# Fitting an antibody Fv to the HotDog domain of acyl-coenzyme A thioesterase 11

This site on mouse acyl-coenzyme A thioesterase 11 posed a problem of mixed chemistry. A helix set aliphatic side chains beside charged ones, a strand ran from small residues into acidic ones, and a loop placed an aromatic ring next to polar groups. A binder had to cover the nonpolar surface without leaving buried charges or hydrogen-bonding groups unpaired.

Target sequence: NPTEVQMSQLVLPCHTNHRGELSIGQLLKWIDTTACLSAERHAGCPCVTASMDDIYFDHTISVGQVVNIKAKVNRAFNSSMEVGIQVVSEDLCSEKQWSVCKALATFVAHREL

Starting Fv: VH: QVQLQESGPGLVKPSETLSLTCTVSGFLVILSFWHWVRQAPGKGLEWLGVIDHLARTYYNTPFTSRLTISVDTSKNQFSLKLSSVTAADTAVYYCARRVRGALLHWGQGTLVTVSS VL: EIVLTQSPDFQSVTPKEKVTITCRASQSVDIFLHWYQQKPDQSPKLLIKHATTLQSGIPSRFSGSGSGTDFTLTINSLEAEDAATYYCQQSATLLYTFGQGTKLEIK

Modelled complex:
């Protein structure tokens, strides 16, 4: 899929809340960025987030874990795209992985000429 | 069960700022897009604006200079401020939650009257 | 701005008849067109999403059709409780818009 984007992020203390867990806000920023890149690959122009749906976080994510985000365009319309997102966390020491969430986003091509 | 409830003063004087809060239960405010919609007495629905999951805001064109939508994640609330109000701003104000482009969950609405 | 124009503005109808309400968009909204019902002194209620998908809990006498610029809401056998104002709304752009509304009354 030529629109597929994958990003990996190491969770550092600056990404976490006061309990040492990756903040929801930071994770949402990474998700939005990855999904936007997928939409922009499809559209060939800047895109903006029009919706983000079906977000459920099954696990917390701790410092030292790696967050892997995969996004791809599932459907395209005239000026909008539906992007599917999957988030997996990984503990490099144990090599275990967990599905953290799946989400569905819609992006709108935002072109100023 | 997602529930939204508008709160704020029902009477606002002209030229002052209309301020409303929507309290969200059954869903984290950070995980969705939240809208304000109003309806003047006897008139149709008018979309005002939205705040997204990263606190970015998009406002209907006539309101860009007067409208502020904000979110308070610690209280699980989002808010509307509309400055420099006139009688034309008298309306029932609704808060609503976006699900895949549609406005699925609505508050019950609160009437705000702009009068001396 | 995408303007949504509904037709008719008002319709007085007999129970059990078929009612058709149209919504025309000033430019294509693909399938991102939604229908709402609003009874007096109540919040709008979502009926149809994405042009044709019936929202959970809505009676099957309601249906939607169309794509692009021309959309139709149909009530197959009108019931007295369907007296209300109906709105279409588009979500094809970041700036949502509503149609002006169609008021249905029972004769």
């Amino acid at each position: 899929n030529p629109t597929e984007v994958q990003m990996s992020q190491l969770v550092l203390p600056c990404h976490t809340n006061h309990r040492g867990e990756l903040s929801i806000g930071q994770l949402l920023k990474w998700i939005d960025t990855t999904a936007c890149l997928s939409a922009e690959r499809h559209a060939g122009c800047p895109c903006v987030t029009a919706s983000m749906d079906d977000i459920y976080f099954d696990h917390t994510i701790s410092v030292g874990q790696v967050v892997n985000i995969k996004a791809k365009v599932n459907r395209a319309f005239n000026s909008s795209m539906e992007v599917g997102i999957q988030v997996v966390s990984e503990d490099l020491c144990s090599e275990k992985q967990w599905s953290v969430c799946k989400a569905l986003a819609t992006f709108v091509a935002h072109r100023e000429l | 069960q997602v529930q939204l409830q508008e709160s704020g003063p029902g009477l606002v004087k002209p030229s002052e700022t209309l301020s409303l809060t929507c309290t969200v239960s059954g869903f984290l405010v950070i995980l969705s897009f939240w809208h304000w919609v109003r309806q003047a007495p006897g008139k149709g629905l008018e979309w005002l604006g939205v705040i997204d999951h990263l606190a970015r805001t998009y406002y209907n064109t006539p309101f860009t200079s007067r409208l502020t939508i904000s979110v308070d994640t610690s209280k699980n609330q989002f808010s509307l401020k509309l400055s420099s109000v006139t009688a034309a701003d008298t309306a029932v104000y609704y808060c609503a939650r976006r699900v895949r482009g549609a406005l699925l969950h609505w508050g019950q609405g609160t009437l705000v009257t702009v009068s001396s | 701005e995408i303007v949504l124009t509904q037709s008719p503005d008002f319709q007085s109808v007999t129970p059990k008849e078929k009612v058709t309400i149209t919504c025309r968009a000033s430019q294509s909204v693909d399938i991102f067109l939604h229908w709402y019902q609003q009874k007096p002194d109540q919040s709008p209620k979502l009926l149809i999403k994405h042009a044709t998908t019936l929202q959970s809990g809505i009676p099957s006498r309601f249906s939607g059709s169309g794509s692009g610029t021309d959309f139709t809401l149909t009530i197959n056998s009108l019931e007295a409780e369907d007296a209300a104002t109906y709105y279409c709304q588009q979500s094809a752009t970041l700036l949502y818009t509503f149609g002006q509304g169609t008021k249905l009354e029972i004769k």

All structures and binding effects here were computed predictions, and none was measured. Numbering is sequential along each chain, with binder residues marked VH or VL.

In the starting model, VH Ile30, His53, Leu54 and Arg56 met the target's helix, VH Phe33, Arg98 and Arg100 lined its strand, and VL Asp30, Ile31 and Phe32 gathered around target Phe77.

## 1. VH F33H and A55G

The VH F33H/A55G mutant showed reduced predicted binding, and the starting design was kept. VH Phe33, in CDR-H1, had covered target Ala50, Ser51 and Met52, while VH Ala55, in CDR-H2, had made no lasting contact. The mutant could not be placed reliably, so the effects of a more polar ring and a more flexible backbone remained unresolved.

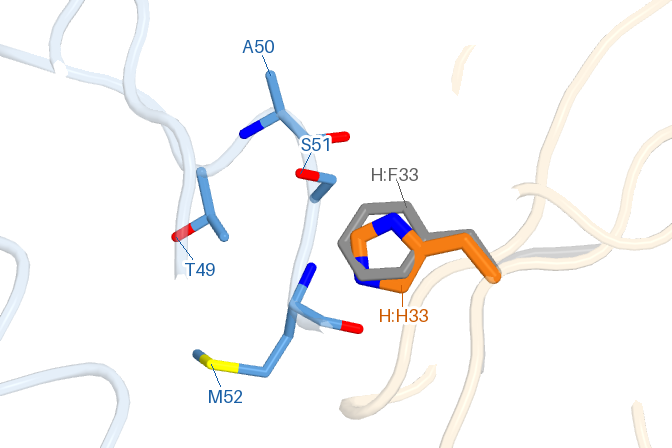
VH F33H beside target Thr49 to Met52, with the old side chain gray, the new one orange and target residues blue. Throughout, dashed lines are the polar contacts of just the one model drawn; only those that persist from model to model count as bonds in the text.

## 2. VH I30F and L54D

Computed affinity after VH I30F and L54D turned out far lower, and both were dropped. VH Ile30, in CDR-H1, had rested on target Ile24 and Leu28, and VH Leu54, in CDR-H2, on target Leu28, Lys29 and Asp32. No dependable pose emerged. A carboxylate near target Asp32 could have been repelled, though the bulkier phenylalanine may also have contributed.

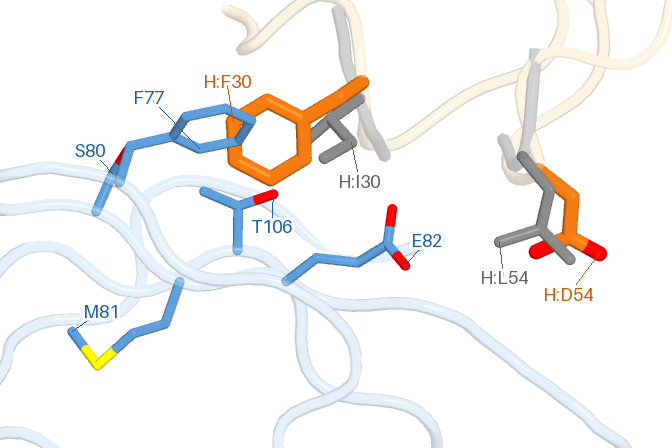
VH I30F and L54D, with the old binder overlaid on the new pose, near target Phe77, Ser80, Met81, Glu82 and Thr106.

## 3. VL Q55E and Y96N

The binder was altered by VL Q55E and Y96N, and its modelled grip tightened. Neither position, in CDR-L2 and CDR-L3 respectively, touched the target consistently before or after, so the contacts did not explain the gain. Both substitutions were carried forward.

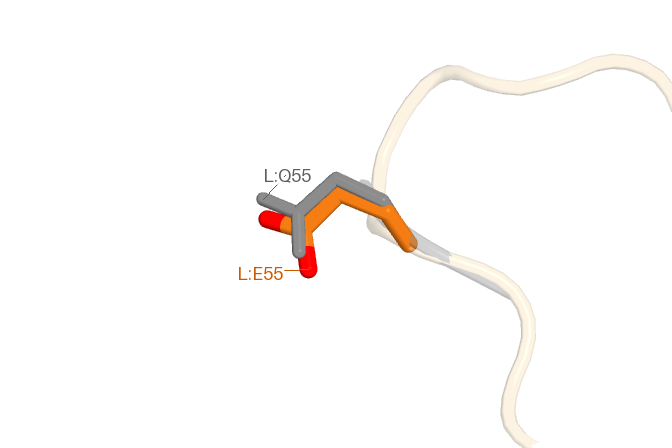
VL Q55E, with no target residue near enough to be drawn.

## 4. VH F33L and L54S

With VH F33L and L54S, the mutant was expected to bind far less tightly than the best design so far, and it was set aside. Its placement was uncertain. Leucine lacked the flat ring that had covered target Ala50 to Met52, and serine offered little nonpolar surface for target Leu28, so packing may have suffered at both strand and helix.

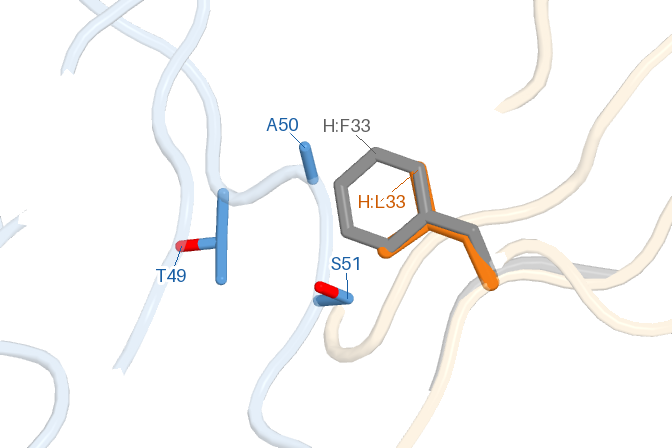
VH F33L, with the old binder overlaid on the new pose, beside target Thr49, Ala50 and Ser51.

## 5. VH G101L and VL T93G

Under VH G101L and VL T93G, predicted affinity moved sharply upward. Neither original residue had engaged the target steadily. VH Leu101, in CDR-H3, now lay against target Ala50, Ser51 and Thr106, while VL Gly93, in CDR-L3, grazed target Val108. Leucine plausibly filled space above those small strand residues, although this mutant did not separate the two substitutions. Both were carried forward.

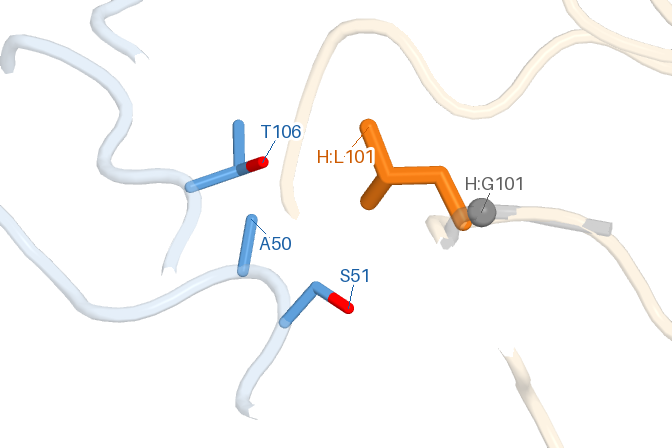
VH G101L with target Ala50, Ser51 and Thr106.

## 6. VH I30F and VL F32N

What VH I30F and VL F32N did to predicted binding was reduce it greatly, and neither was kept. VH Phe30 retained target Ile24 but lost Leu28. In CDR-L1, VL Asn32 gave up the aromatic contact with target Phe77 and only brushed Ser80. Hydrogen bonds were both gained and lost elsewhere, and the new ones apparently did not make up for the thinner nonpolar packing.

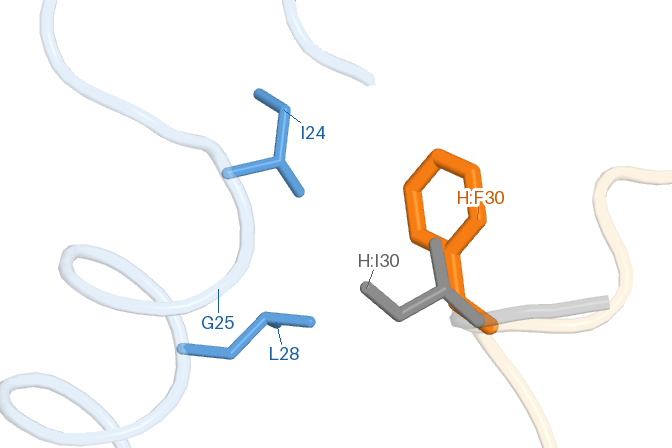
VH I30F with target Ile24, Gly25 and Leu28.

## 7. VH R98E and L101G, VL F32H

The mutant carrying VH R98E, VH L101G and VL F32H showed reduced binding in the model and was discarded. VH Glu98 lost arginine's hydrogen bond to the target Ala50 backbone, and VH Gly101 gave up leucine's strand packing. VL His32 traded target Phe77 for a hydrogen bond to Ser80.

Elsewhere, VH Arg97 gained a salt bridge to target Asp54, but hydrogen bonds to target Asp32 and Asp53 were lost. Removing the leucine was a plausible cost, consistent with mutant 5, but was not isolated.

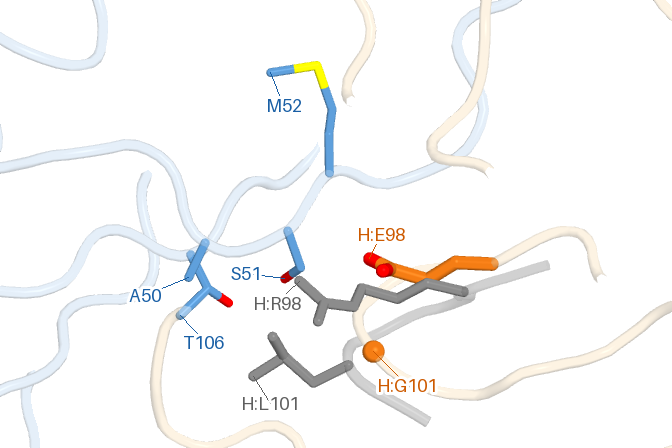
VH R98E and L101G with target Ala50, Ser51, Met52 and Thr106.

## 8. VH F33H and VL A92S

Predicted affinity following VH F33H and VL A92S turned out about the same, so the best design so far stood. VH His33 kept only target Ser51 among phenylalanine's partners, and VL Ser92 skimmed target Val108 as alanine had. A new salt bridge from VH Arg100 to target Asp53 may have compensated. Histidine thus seemed tolerable here, with a different background and companion substitution from mutant 1.

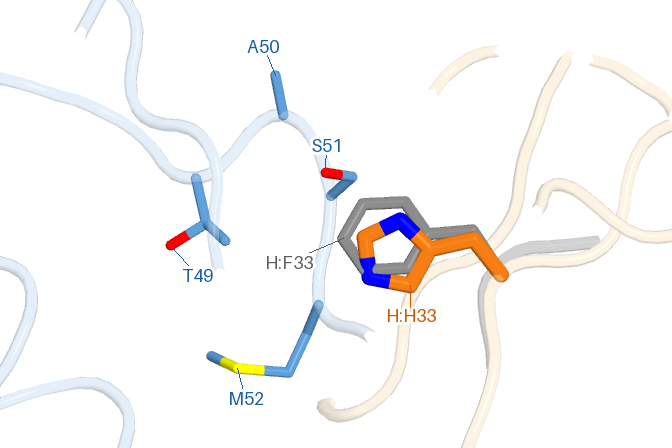
VH F33H with target Thr49, Ala50, Ser51 and Met52.

## 9. VH L54W and VL G93M

VH L54W and VL G93M loosened the binder's predicted grip considerably and were rejected. VH Trp54 hydrogen-bonded to target Asp32 but left Leu28, as did VH Ile30 and Leu31, and VH Phe33 lost target Met52. VL Met93 made only glancing contact with target Glu112 and Leu113. The large indole may have pushed VH off its nonpolar seat, though methionine could have shared the blame.

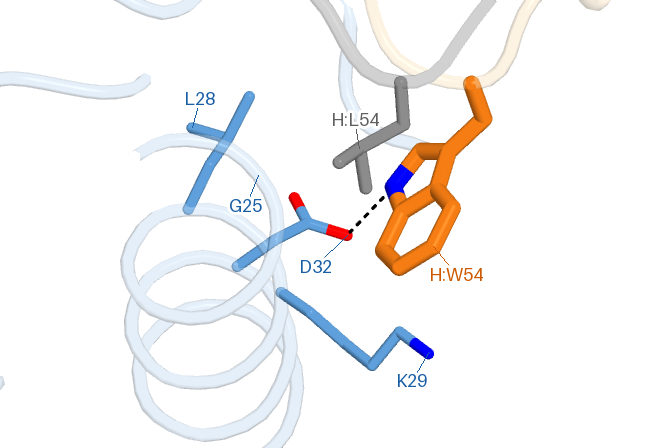
VH L54W with target Gly25, Leu28, Lys29 and Asp32.

## 10. VH H53F and V99I

The VH H53F/V99I mutant was expected to bind about as tightly as the best design so far and was not adopted. VH Phe53, in CDR-H2, lost histidine's hydrogen bond to target Asp32 and its contact with Thr49, but lay against target Leu28, Asp32, Met52 and Ile55. Added nonpolar contact may have balanced the lost bond. VH Ile99, like valine, scarcely reached target Asp53.

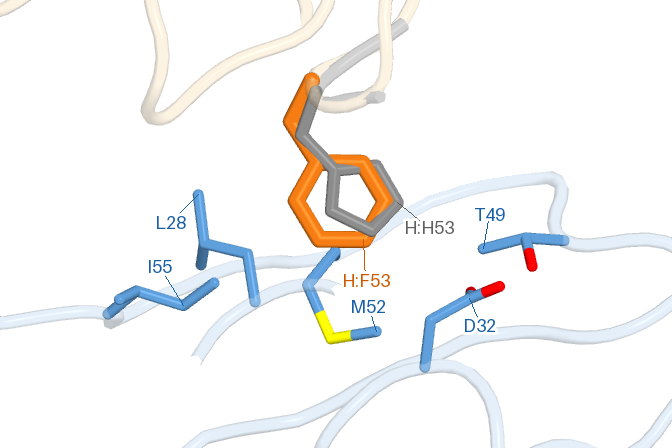
VH H53F with target Leu28, Asp32, Thr49, Met52 and Ile55.

## 11. VL D30N, I31Y and A92F

Under VL D30N, I31Y and A92F, computed affinity moved steeply downward, and none was retained. VL Asn30 lost the hydrogen bond to target Asn78 and most of the contact with Phe77. VL Tyr31 stayed on target Phe77 and hydrogen-bonded to Arg75, while VL Phe92 merely grazed target Ser79 and Val108. Two added rings may have disturbed the fit around this loop.

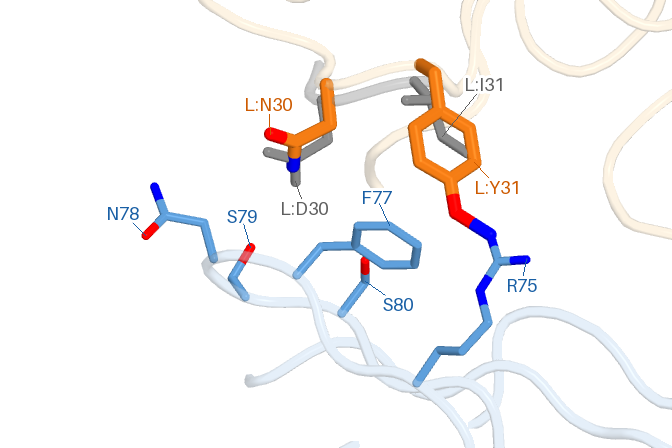
VL D30N and I31Y with target Arg75 and Phe77 to Ser80.

## 12. VH F33T and R56E, VL I31W

The effect of VH F33T, VH R56E and VL I31W was to reduce predicted binding greatly, and all were dropped. VH Arg56, in CDR-H2, had formed a salt bridge with target Asp32 and a hydrogen bond to Thr49. With no trustworthy pose, the possible causes included glutamate repelling target Asp32, threonine uncovering the strand and tryptophan crowding target Phe77.

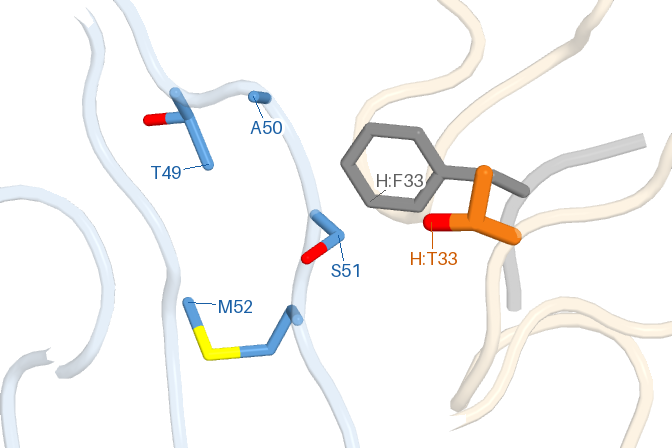
VH F33T with target Thr49, Ala50, Ser51 and Met52.

## 13. VH R98G, VL F32H and T52S

The mutant with VH R98G, VL F32H and VL T52S showed improved predicted binding, and all three were carried forward. VL His32 kept contact with target Phe77 while adding packing and a hydrogen bond at Ser80, so a polar ring seemed to suit this mixed loop. The same histidine had lacked that aromatic contact in mutant 7.

VH Gly98 gave up the bond to target Ala50 and just reached Asp53, while VL Ser52, in CDR-L2, made no lasting contact. No single substitution could be credited.

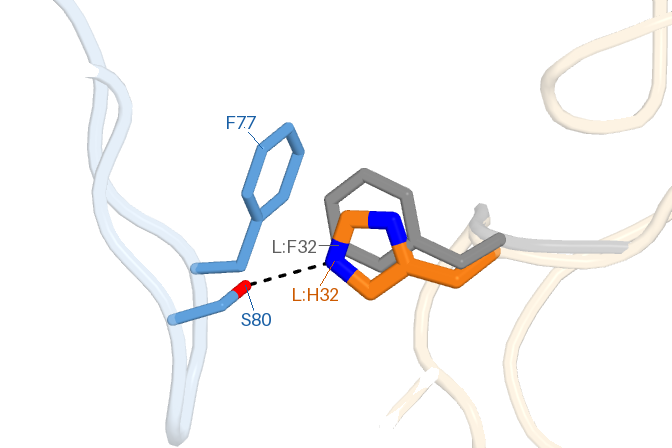
VL F32H with target Phe77 and Ser80.

## 14. VH L31Y and VL D30T

Modelled affinity after VH L31Y and VL D30T turned out essentially unchanged, and neither was kept. VH Tyr31, in CDR-H1, left target Leu28 and spread across Ile55, Tyr56 and Phe57. VL Thr30 still lay on target Phe77 and Asn78, without aspartate's hydrogen bond. Gains on the loop may have offset these losses.

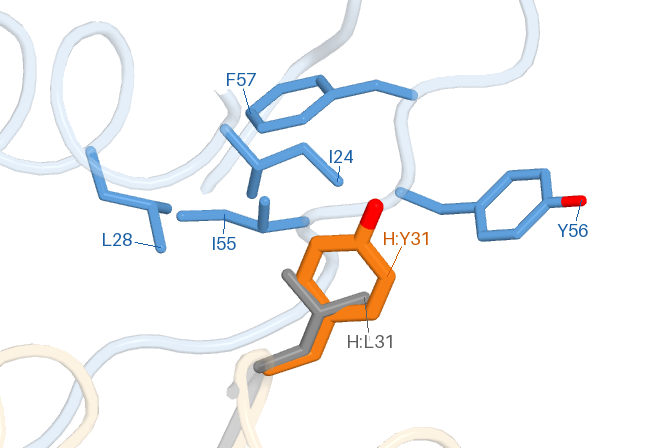
VH L31Y with target Ile24, Leu28, Ile55, Tyr56 and Phe57.

## 15. VL S52T and N96P

The binder was altered by VL S52T and N96P, and its predicted grip stayed much as it was. Neither position engaged the target steadily in either form, which fitted the neutral result. Elsewhere, VH His53 gained packing against target Asp32 and VH Leu101 lost it at target Ser51. Neither substitution was adopted.

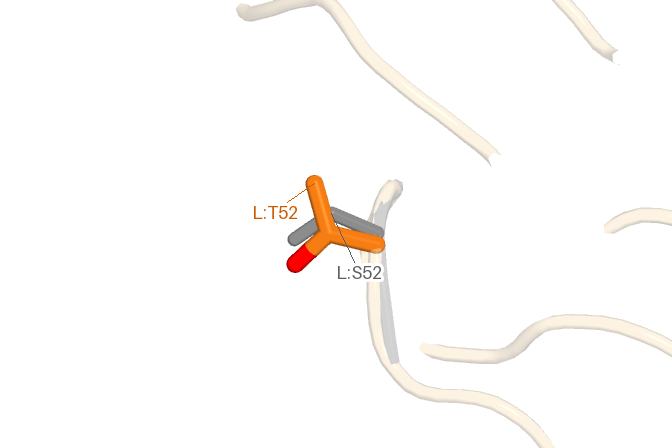
VL S52T, with no target residue near enough to be drawn.

## The final design and what the target favored

Mutant 13 was the best overall, with far better predicted binding than the start and a confidently modelled interface. It carried VH R98G and G101L, and VL F32H, T52S, Q55E, T93G and Y96N.

Final Fv: VH: QVQLQESGPGLVKPSETLSLTCTVSGFLVILSFWHWVRQAPGKGLEWLGVIDHLARTYYNTPFTSRLTISVDTSKNQFSLKLSSVTAADTAVYYCARGVRLALLHWGQGTLVTVSS VL: EIVLTQSPDFQSVTPKEKVTITCRASQSVDIHLHWYQQKPDQSPKLLIKHASTLESGIPSRFSGSGSGTDFTLTINSLEAEDAATYYCQQSAGLLNTFGQGTKLEIK

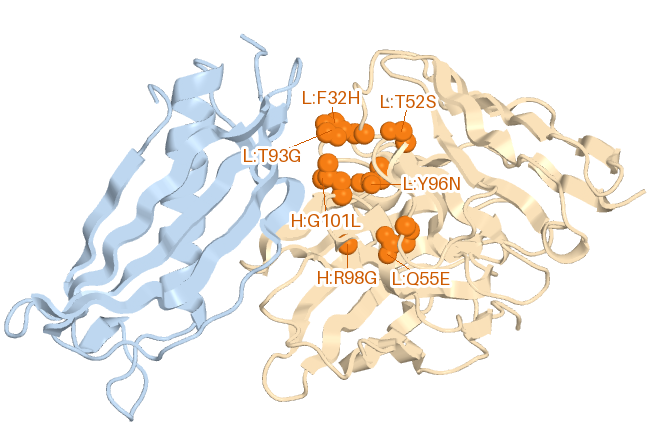
The final complex, with the target pale blue, the binder pale orange and side chains that differ from the start as orange spheres.

On the helix, the predictions favored aliphatic side chains at VH 30 and 54 against target Leu28, with VH Arg56 pairing with target Asp32. Histidine or phenylalanine served at VH 53, and leucine or tyrosine at VH 31.

Over the strands, they favored a ring at VH 33 and leucine at VH 101 covering target Ala50 and Ser51, flanked by VH Arg100 at target Asp53 and by VH Tyr58 and VL Leu94 at target Val48. Around target Phe77, they favored aspartate or threonine at VL 30, isoleucine at VL 31 and a ring at VL 32, where histidine could also bond to target Ser80.

The changes to avoid, each inferred from combined substitutions, were small polar or very bulky residues at VH 54, phenylalanine at VH 30, an acid at VH 56, loss of the ring at VH 33 or VL 32, and large aromatics at VL 31. Overall, the predictions favored new hydrogen bonds when the nonpolar packing around them was preserved.